Researcher: The target is the methylated-DNA-[protein]-cysteine S-methyltransferase DNA binding domain-containing protein from Acidilobus, possibly just one domain of it: MTQRAVEEMVYEAVKRIPRGKVTTYGAIAKALGISPRAVARALSKNPRPIEVPCHRVVMSNGRLGGYSFGGPEAKRRLLESEGVRFDKSGRVLKEHIIRDLSIDKNL

The starting antibody Fv is: VH: QVQLVQSGAEVKKPGASVKVSCKASGYTDTLYIDHWVRQAPGQGLEWMGRILVIIGYAKYAPRLQDRVTMTRDTSTSTVYMELSSLRSEDTAVYYCARSLGSDDLLYWGQGTTVTVSS VL: DVVMTQSPLSLPVTLGQPASISCKSSQSLVFTKGTNLLHWFQQRPGQSPRRLIYKASNRSSGVPDRFSGSGSGTDFTLKISRVEAEDVGVYYCMQSVQIPHTFGQGTRLEIK

Predicted starting complex, target first:
């Protein structure tokens, strides 16, 4: 499978995550049958921020991870502008996290 | 609807800088990206750069990267483009434009004429 | 940089007749399957550019249905089914698949 094909699958999956919600690198990885590292690498190369909302992908424990367009502080600011809330330790509250993408094909 | 209103015309000498403003009116809670595009007299359009307005993250055309800076003031709904070390070939109409959730340049400002002459 | 080549550069048209403008890119404009990041703009004399078509074939709100866009990959076409006097101006294609975003040279449409 080419690197471009992986990127395309990841971007299409991430486009489905609605405003006010996030998913995890692991959930995307499971849905696509690829490693979480491959997901993270594809998102780090995202050429179209906002249209492909990579800021809506967080770590399984709710921590933000990286963001190519200004780091985790920028990622948090974008998520907060979309109504996503955080606990005291900087983790996304669980009500915003979609953990299983394999069931909802339309999200 | 969104309207983009730009600052007025500028006349500058070579070596100076110019800062053009673009104020948005109208409402959206959709994420957006603002762009700057210029047009020299009788010429086509040249994309200069974009800014992810909420976070202030900008990316520029490589040819202009050393001379252009894009910033914003969220309290006034205004973005700025500053071009330094002006030359006569920088004489152009400068446009701001806005994409809603993409780089599709849906809304355009009225343009700001910048004239660089000795 | 992605080079965008328009043809023709000058397009005199009789009122009521169709017009067709070609835009060719030096690289594929496909972002994902079915998505081409190619856009068309109209600039009437003395005015700011106005977006007509986005993502190759989607007509912007308020754009008359006599305007249509087609194509994929590297070859794109803007068509006007029946040219009207208000269509006078310069037409640009633009790619947004990579930075810097780039425009074609423009096609000047005039009424014969």
């Amino acid at each position: 499978m080419t690197q471009r094909a992986v990127e395309e699958m990841v971007y299409e999956a991430v486009k489905r995550i609605p405003r006010g919600k996030v998913t995890t690198y692991g959930a995307i990885a499971k849905a696509l049958g690829i490693s979480p590292r491959a997901v993270a690498r594809a998102l780090s190369k995202n050429p179209r921020p906002i249209e492909v909302p990579c800021h809506r992908v967080v770590m399984s424990n709710g921590r933000l991870g990286g963001y190519s367009f200004g780091g985790p502080e920028a990622k948090r600011r974008l998520l907060e502008s979309e109504g996503v809330r955080f606990d005291k330790s900087g983790r996304v509250l669980k009500e915003h996290i979609i953990r299983d993408l394999s069931i909802d094909k339309n999200l | 609807q969104v309207q983009l209103v730009q600052s007025g015309a500028e006349v500058k000498k070579p070596g100076a800088s110019v800062k053009v403003s673009c104020k948005a009116s109208g409402y959206t809670d959709t994420l957006y990206i603002d762009h700057w595009v210029r047009q020299a007299p009788g010429q086509g359009l040249e994309w200069m750069g974009r800014i992810l307005v909420i976070i202030g993250y900008a990316k520029y055309a490589p040819r202009l990267q050393d001379r252009v800076t894009m910033t914003r003031d969220t309290s006034t709904s205004t973005v700025y483009m500053e071009l330094s070390s002006l030359r006569s070939e920088d004489t152009a109409v400068y446009y701001c434009a806005r994409s809603l959730g993409s780089d599709d340049l849906l809304y355009w400002g009225q343009g700001t004429t910048v004239t660089v002459s000795s | 940089d992605v080079v965008m080549t328009q043809s023709p550069l000058s397009l005199p048209v009789t009122l009521g007749q169709p017009a067709s403008i070609s835009c060719k890119s030096s690289q594929s404009l496909v972002f994902t399957k079915g998505t081409n990041l190619l856009h068309w703009f109209q600039q009437r004399p003395g005015q700011s550019p106005r977006r007509l078509i986005y993502k190759a074939s989607n007509r912007s709100s308020g754009v008359p249905d006599r305007f249509s866009g087609s194509g994929s990959g590297t070859d794109f076409t803007l068509k006007i089914s029946r040219v009207e006097a208000e269509d006078v101006g310069v037409y640009y294609c633009m790619q947004s698949v990579q930075i810097p975003h780039t425009f074609g040279q423009g096609t000047r449409l005039e009424i014969k």

Modeller: Nothing here is measured in a lab; structures and outcomes alike come from a prediction model.

Researcher: Numbering sequentially along each chain, what does heavy L52I do?

Modeller: It gives a predicted gain and becomes the working design. Leucine at this CDR-H2 position rests against target P49, while isoleucine also reaches target I50 and F69. Branching nearer the backbone seems to suit that hydrophobic patch.

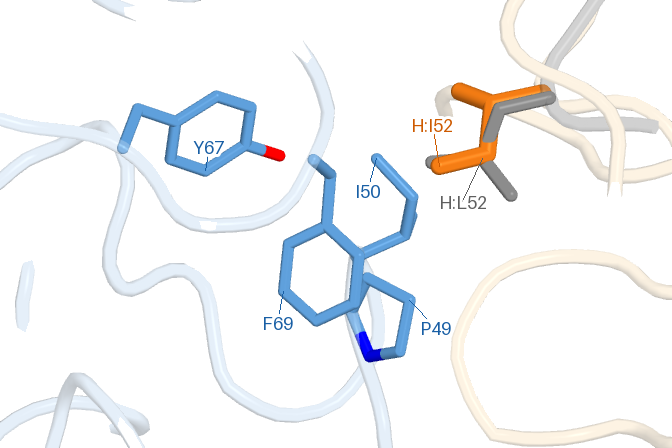
Heavy L52I, with the old side chain gray, the new one orange, and target P49, I50, Y67 and F69 blue. Throughout, dashed lines are the polar contacts of just the one model drawn; the description keeps to bonds found in a majority of the models.

Researcher: What about heavy Y57F with light S96K?

Modeller: The modelled interface deteriorates sharply, so both are dropped. Either ring lies against target F69 and G70. However, light S96 in CDR-L3 hydrogen-bonds to target R48, and lysine replaces those bonds with a positive charge beside the arginine. Heavy D104 also ends up near the like-charged target E51. Repulsion is a plausible cause, though this candidate cannot separate the mutations.

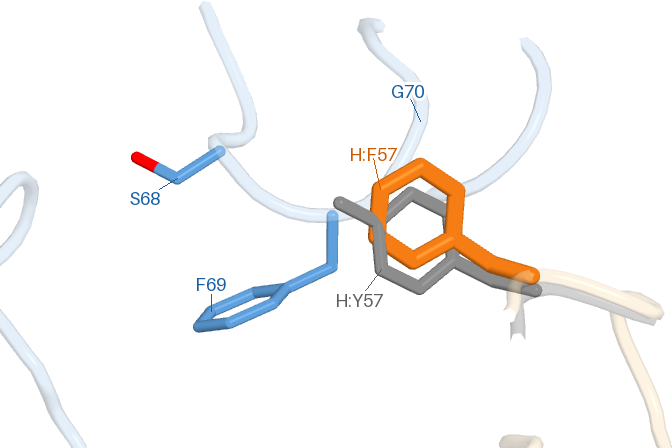
Heavy Y57F beside target S68, F69 and G70.

Researcher: And heavy G101S with light S96A?

Modeller: The prediction is essentially unchanged, and neither is kept. Heavy 101 in CDR-H3 only grazes target I50 and E51 either way. Light A96 keeps the backbone hydrogen bond to target R48 but loses the side-chain one, and light F31 loses its bond to target R4. The serine hydroxyl looks dispensable in this pairing.

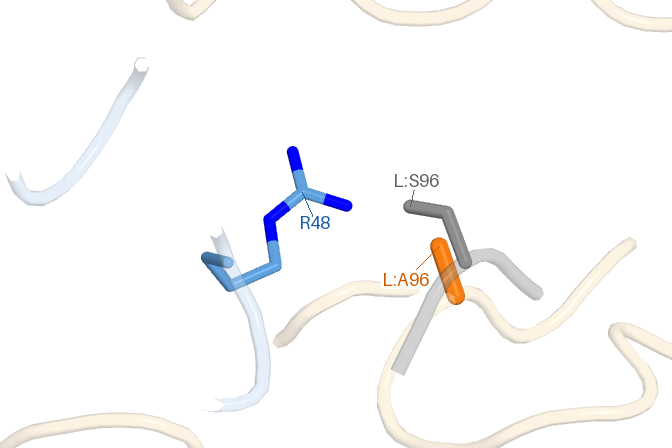
Light S96A beside target R48.

Researcher: How does light F31S fare?

Modeller: It is a large predicted loss, so phenylalanine stays. This CDR-L1 ring nestles among target Y11, P47, R48 and V52, with a backbone hydrogen bond to target R4. The serine candidate cannot be placed reliably, so its contacts are unknown, but such a small polar group probably cannot fill the ring's space.

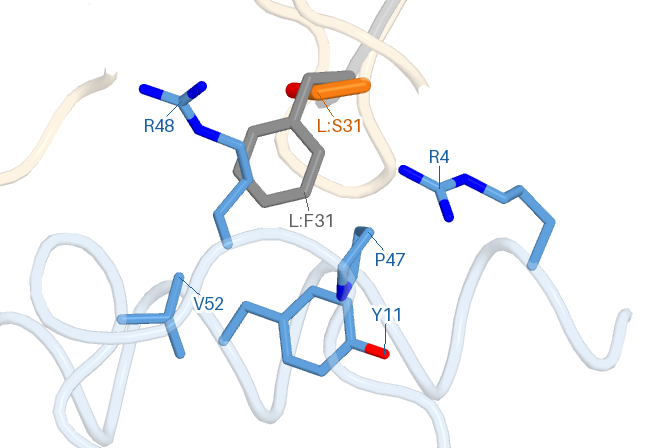
Light F31S, laid onto the earlier design's pose, with target R4, Y11, P47, R48 and V52.

Researcher: What happens with heavy I33S?

Modeller: It comes out far behind in the prediction and is discarded. Isoleucine in CDR-H1 presses against target I50, which serine hardly reaches. Heavy R50 and I52 also lose their packing on target P49 and F69, respectively. New polar links, from heavy S102 to target E51 and heavy D103 to target R48, apparently cannot replace the nonpolar contact.

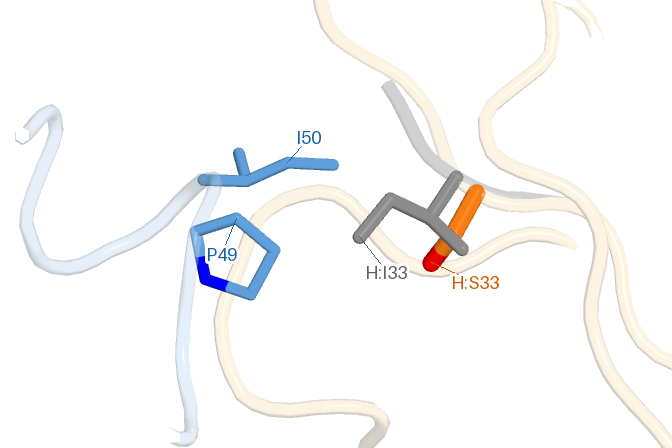
Heavy I33S beside target P49 and I50.

Researcher: And heavy D104S?

Modeller: The predicted effect is negative, so aspartate remains. In the working design this CDR-H3 residue forms a salt bridge with target R48, whereas serine finds no lasting partner. Heavy G101 gains a backbone hydrogen bond with target E51, but heavy I52 and S102 lose packing. A negative charge seems useful beside that arginine.

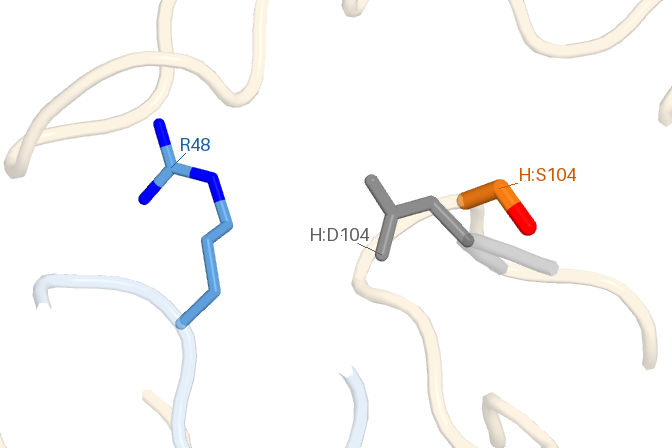
Heavy D104S beside target R48.

Researcher: What of heavy R50L with light S96G?

Modeller: They come out about level, and the working design stands. Heavy R50 in CDR-H2 leans on target P49, a contact leucine gives up. Light G96 retains only the backbone hydrogen bond to target R48. As with alanine, a small residue appears tolerable there, although the paired mutations could mask each other.

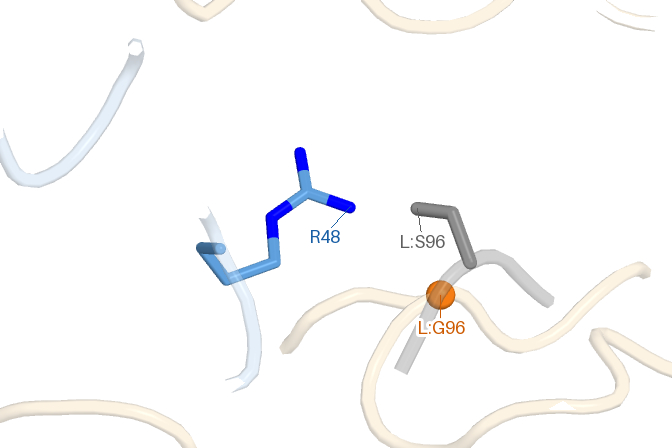
Light S96G beside target R48.

Researcher: What does light V97L do?

Modeller: The modelled interface improves, and the mutation joins the working design. Valine in CDR-L3 merely brushes target P47, while leucine settles against it. The extra carbon probably supplies the reach needed to meet the nonpolar proline ring.

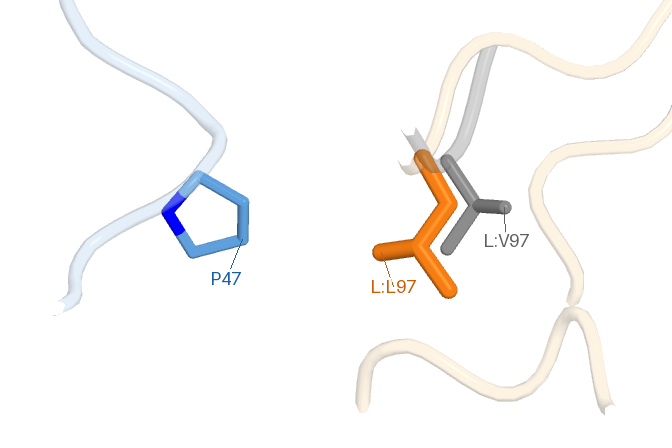
Light V97L beside target P47.

Researcher: How about light K33S?

Modeller: The predicted effect is neutral, so lysine stays. This CDR-L1 position keeps its backbone hydrogen bond to target E8, and serine adds bonds to target E12. Neighbouring light T32 gains packing on target E12 and a hydrogen bond to target K15. The contacts do not explain why these additions bring no benefit.

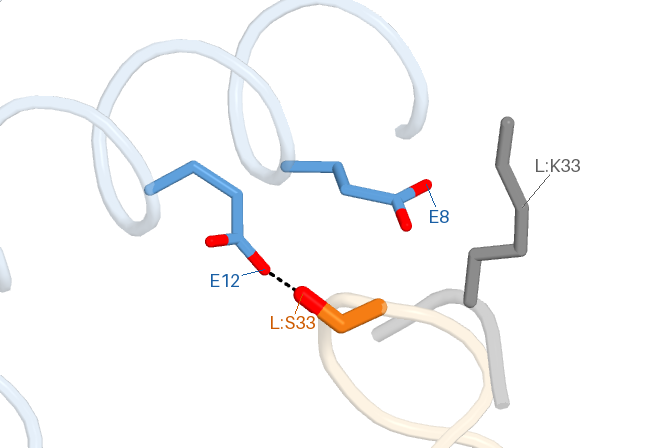
Light K33S, with the old binder laid onto the new pose, beside target E8 and E12.

Researcher: And heavy I54L with light H101Y?

Modeller: This candidate comes out ahead in the prediction, and both mutations are carried forward. Heavy 54 in CDR-H2 lies against the target helix at R77 and L78 before and after. In CDR-L3, light H101 has no consistent contact, while tyrosine skims target P47 and R48. Heavy L31 loses its packing on target E82. Subtle changes of fit may be responsible, but neither mutation can take the credit alone.

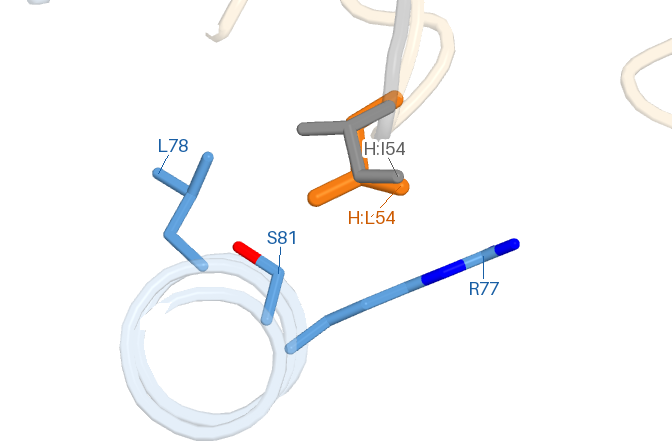
Heavy I54L beside target R77, L78 and S81.

Researcher: What about heavy L54V with light Y101P?

Modeller: That is a predicted loss, so leucine and tyrosine remain. The shorter valine holds target L78 but lets go of R77, and proline lacks tyrosine's faint contacts. Heavy L31 regains target E82, while light K55 comes near target K15, another positive charge. Lost reach, repulsion or proline's backbone constraint could each contribute.

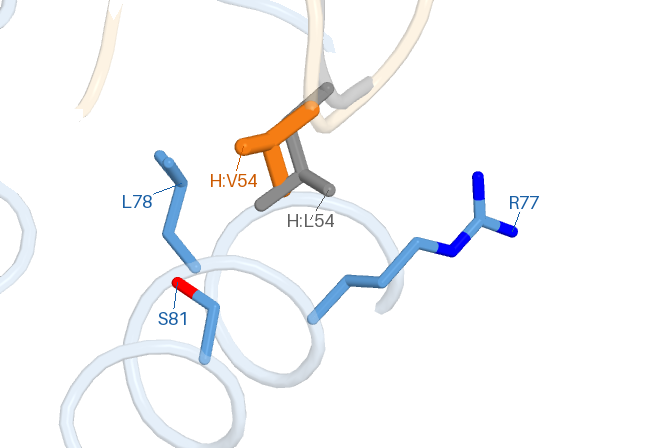
Heavy L54V beside target R77, L78 and S81.

Researcher: How does heavy I33S fare in the current working design?

Modeller: The predicted effect is again strongly negative, and isoleucine is retained. Packing on target I50 dwindles to a graze, and heavy R50 again slips off target P49. Seeing this in both backgrounds suggests that hydrophobic bulk here also supports neighbouring contacts.

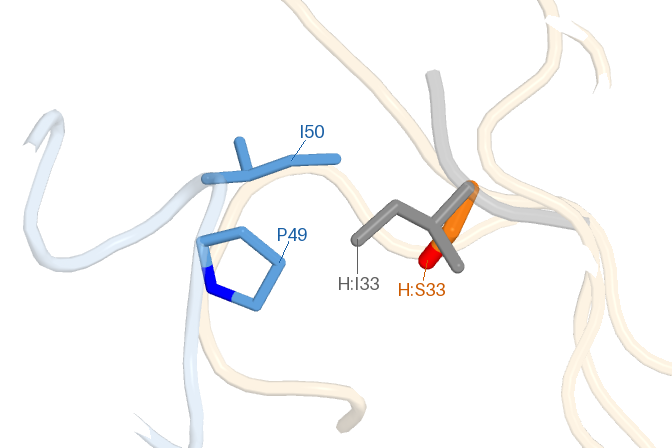
Heavy I33S with target P49 and I50.

Researcher: And heavy G101P?

Modeller: The prediction hardly moves, so glycine stays. It sits at the fringe of target R48 and E51, whereas proline packs against target I50. Meanwhile heavy S102 loses its packing on target E51, so the changes may cancel.

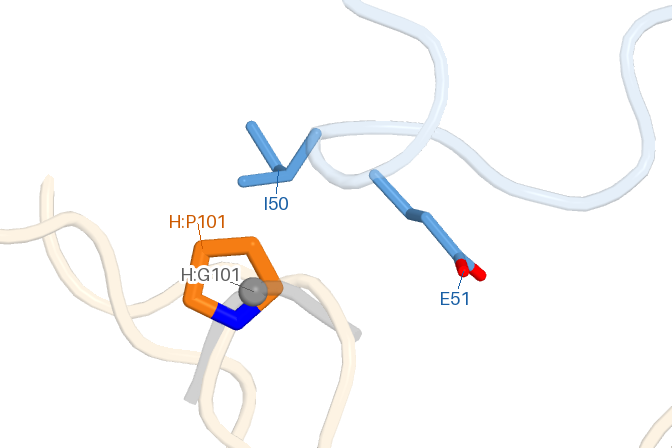
Heavy G101P beside target I50 and E51.

Researcher: What happens with heavy Y57F and light L37W?

Modeller: The modelled interface deteriorates greatly, and neither is adopted. Heavy 57 keeps its contacts. Light L37 in CDR-L1 rests on target R48, and tryptophan extends to target E51 as well. Although light T32 and K33 gain packing, the salt bridge from light K55 to target E51 disappears, as do hydrogen bonds from light F31 to target R4 and from the light S96 side chain to target R48. The bulky ring may disturb this network.

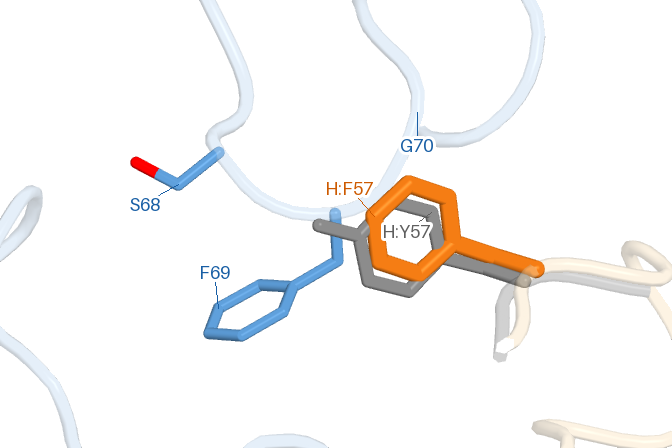
Heavy Y57F with target S68, F69 and G70.

Researcher: And heavy Y57F alone?

Modeller: It makes no appreciable predicted difference, and tyrosine is kept. Either ring at this CDR-H2 position covers target F69 and G70, so the hydroxyl seems unnecessary. That points to light L37W as the source of the preceding loss. It also implicates light S96K earlier, less directly because the background differs.

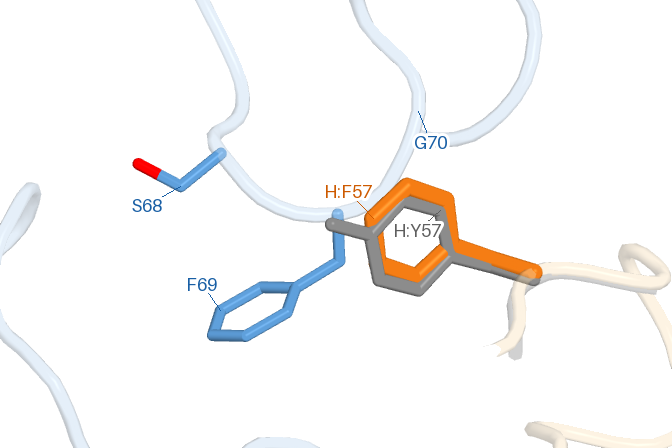
Heavy Y57F near target S68, F69 and G70.

Researcher: What does heavy I55M do?

Modeller: It falls far behind in the prediction and is set aside. Isoleucine in CDR-H2 fits against target A74, R77 and L78. Methionine trades target R77 for Y67, and heavy I33 and I52 both lose target I50. The longer, unbranched side chain may shift the heavy chain's seating.

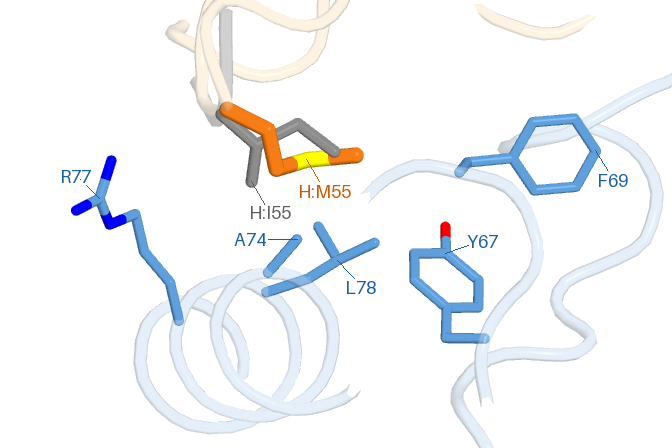
Heavy I55M among target Y67, F69, A74, R77 and L78.

Researcher: Which design is best overall?

Modeller: The working design with heavy L52I and I54L plus light V97L and H101Y. It shows a large predicted gain over the start, with a confidently modelled interface: VH: QVQLVQSGAEVKKPGASVKVSCKASGYTDTLYIDHWVRQAPGQGLEWMGRIIVLIGYAKYAPRLQDRVTMTRDTSTSTVYMELSSLRSEDTAVYYCARSLGSDDLLYWGQGTTVTVSS VL: DVVMTQSPLSLPVTLGQPASISCKSSQSLVFTKGTNLLHWFQQRPGQSPRRLIYKASNRSSGVPDRFSGSGSGTDFTLKISRVEAEDVGVYYCMQSLQIPYTFGQGTRLEIK

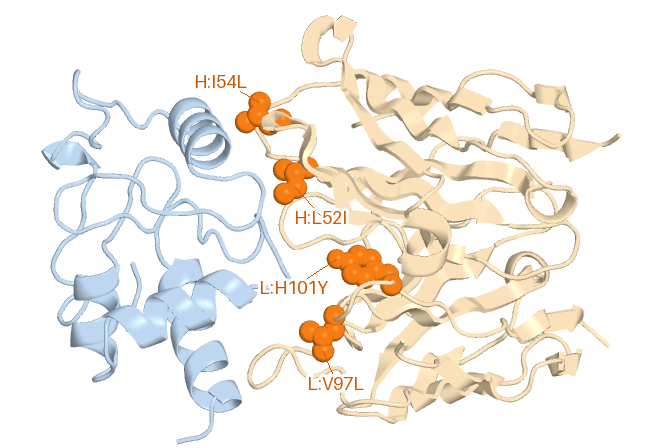
The final complex, with the target pale blue, the binder pale orange and side chains that differ from the start as orange spheres.

Researcher: What does this target want from a binder?

Modeller: The predictions favor closely fitted hydrophobic side chains around target P49, I50 and the helix bearing L78: isoleucine at heavy 33, 52 and 55, beside a tyrosine or phenylalanine ring at heavy 57. Heavy L54 and light Y101 are favored as a pair.

Around target P47 and R48, they favor aromatic light F31, acidic heavy D104 and a small residue at light 96 that preserves the backbone hydrogen bond. Leucine is preferred at light 97, although its packing is not among the final design's main contacts.

They disfavor serine at light 31, heavy 33 or heavy 104, methionine at heavy 55, and probably lysine at light 96 or tryptophan at light 37. Extra hydrogen bonds alone bring no dependable predicted gain.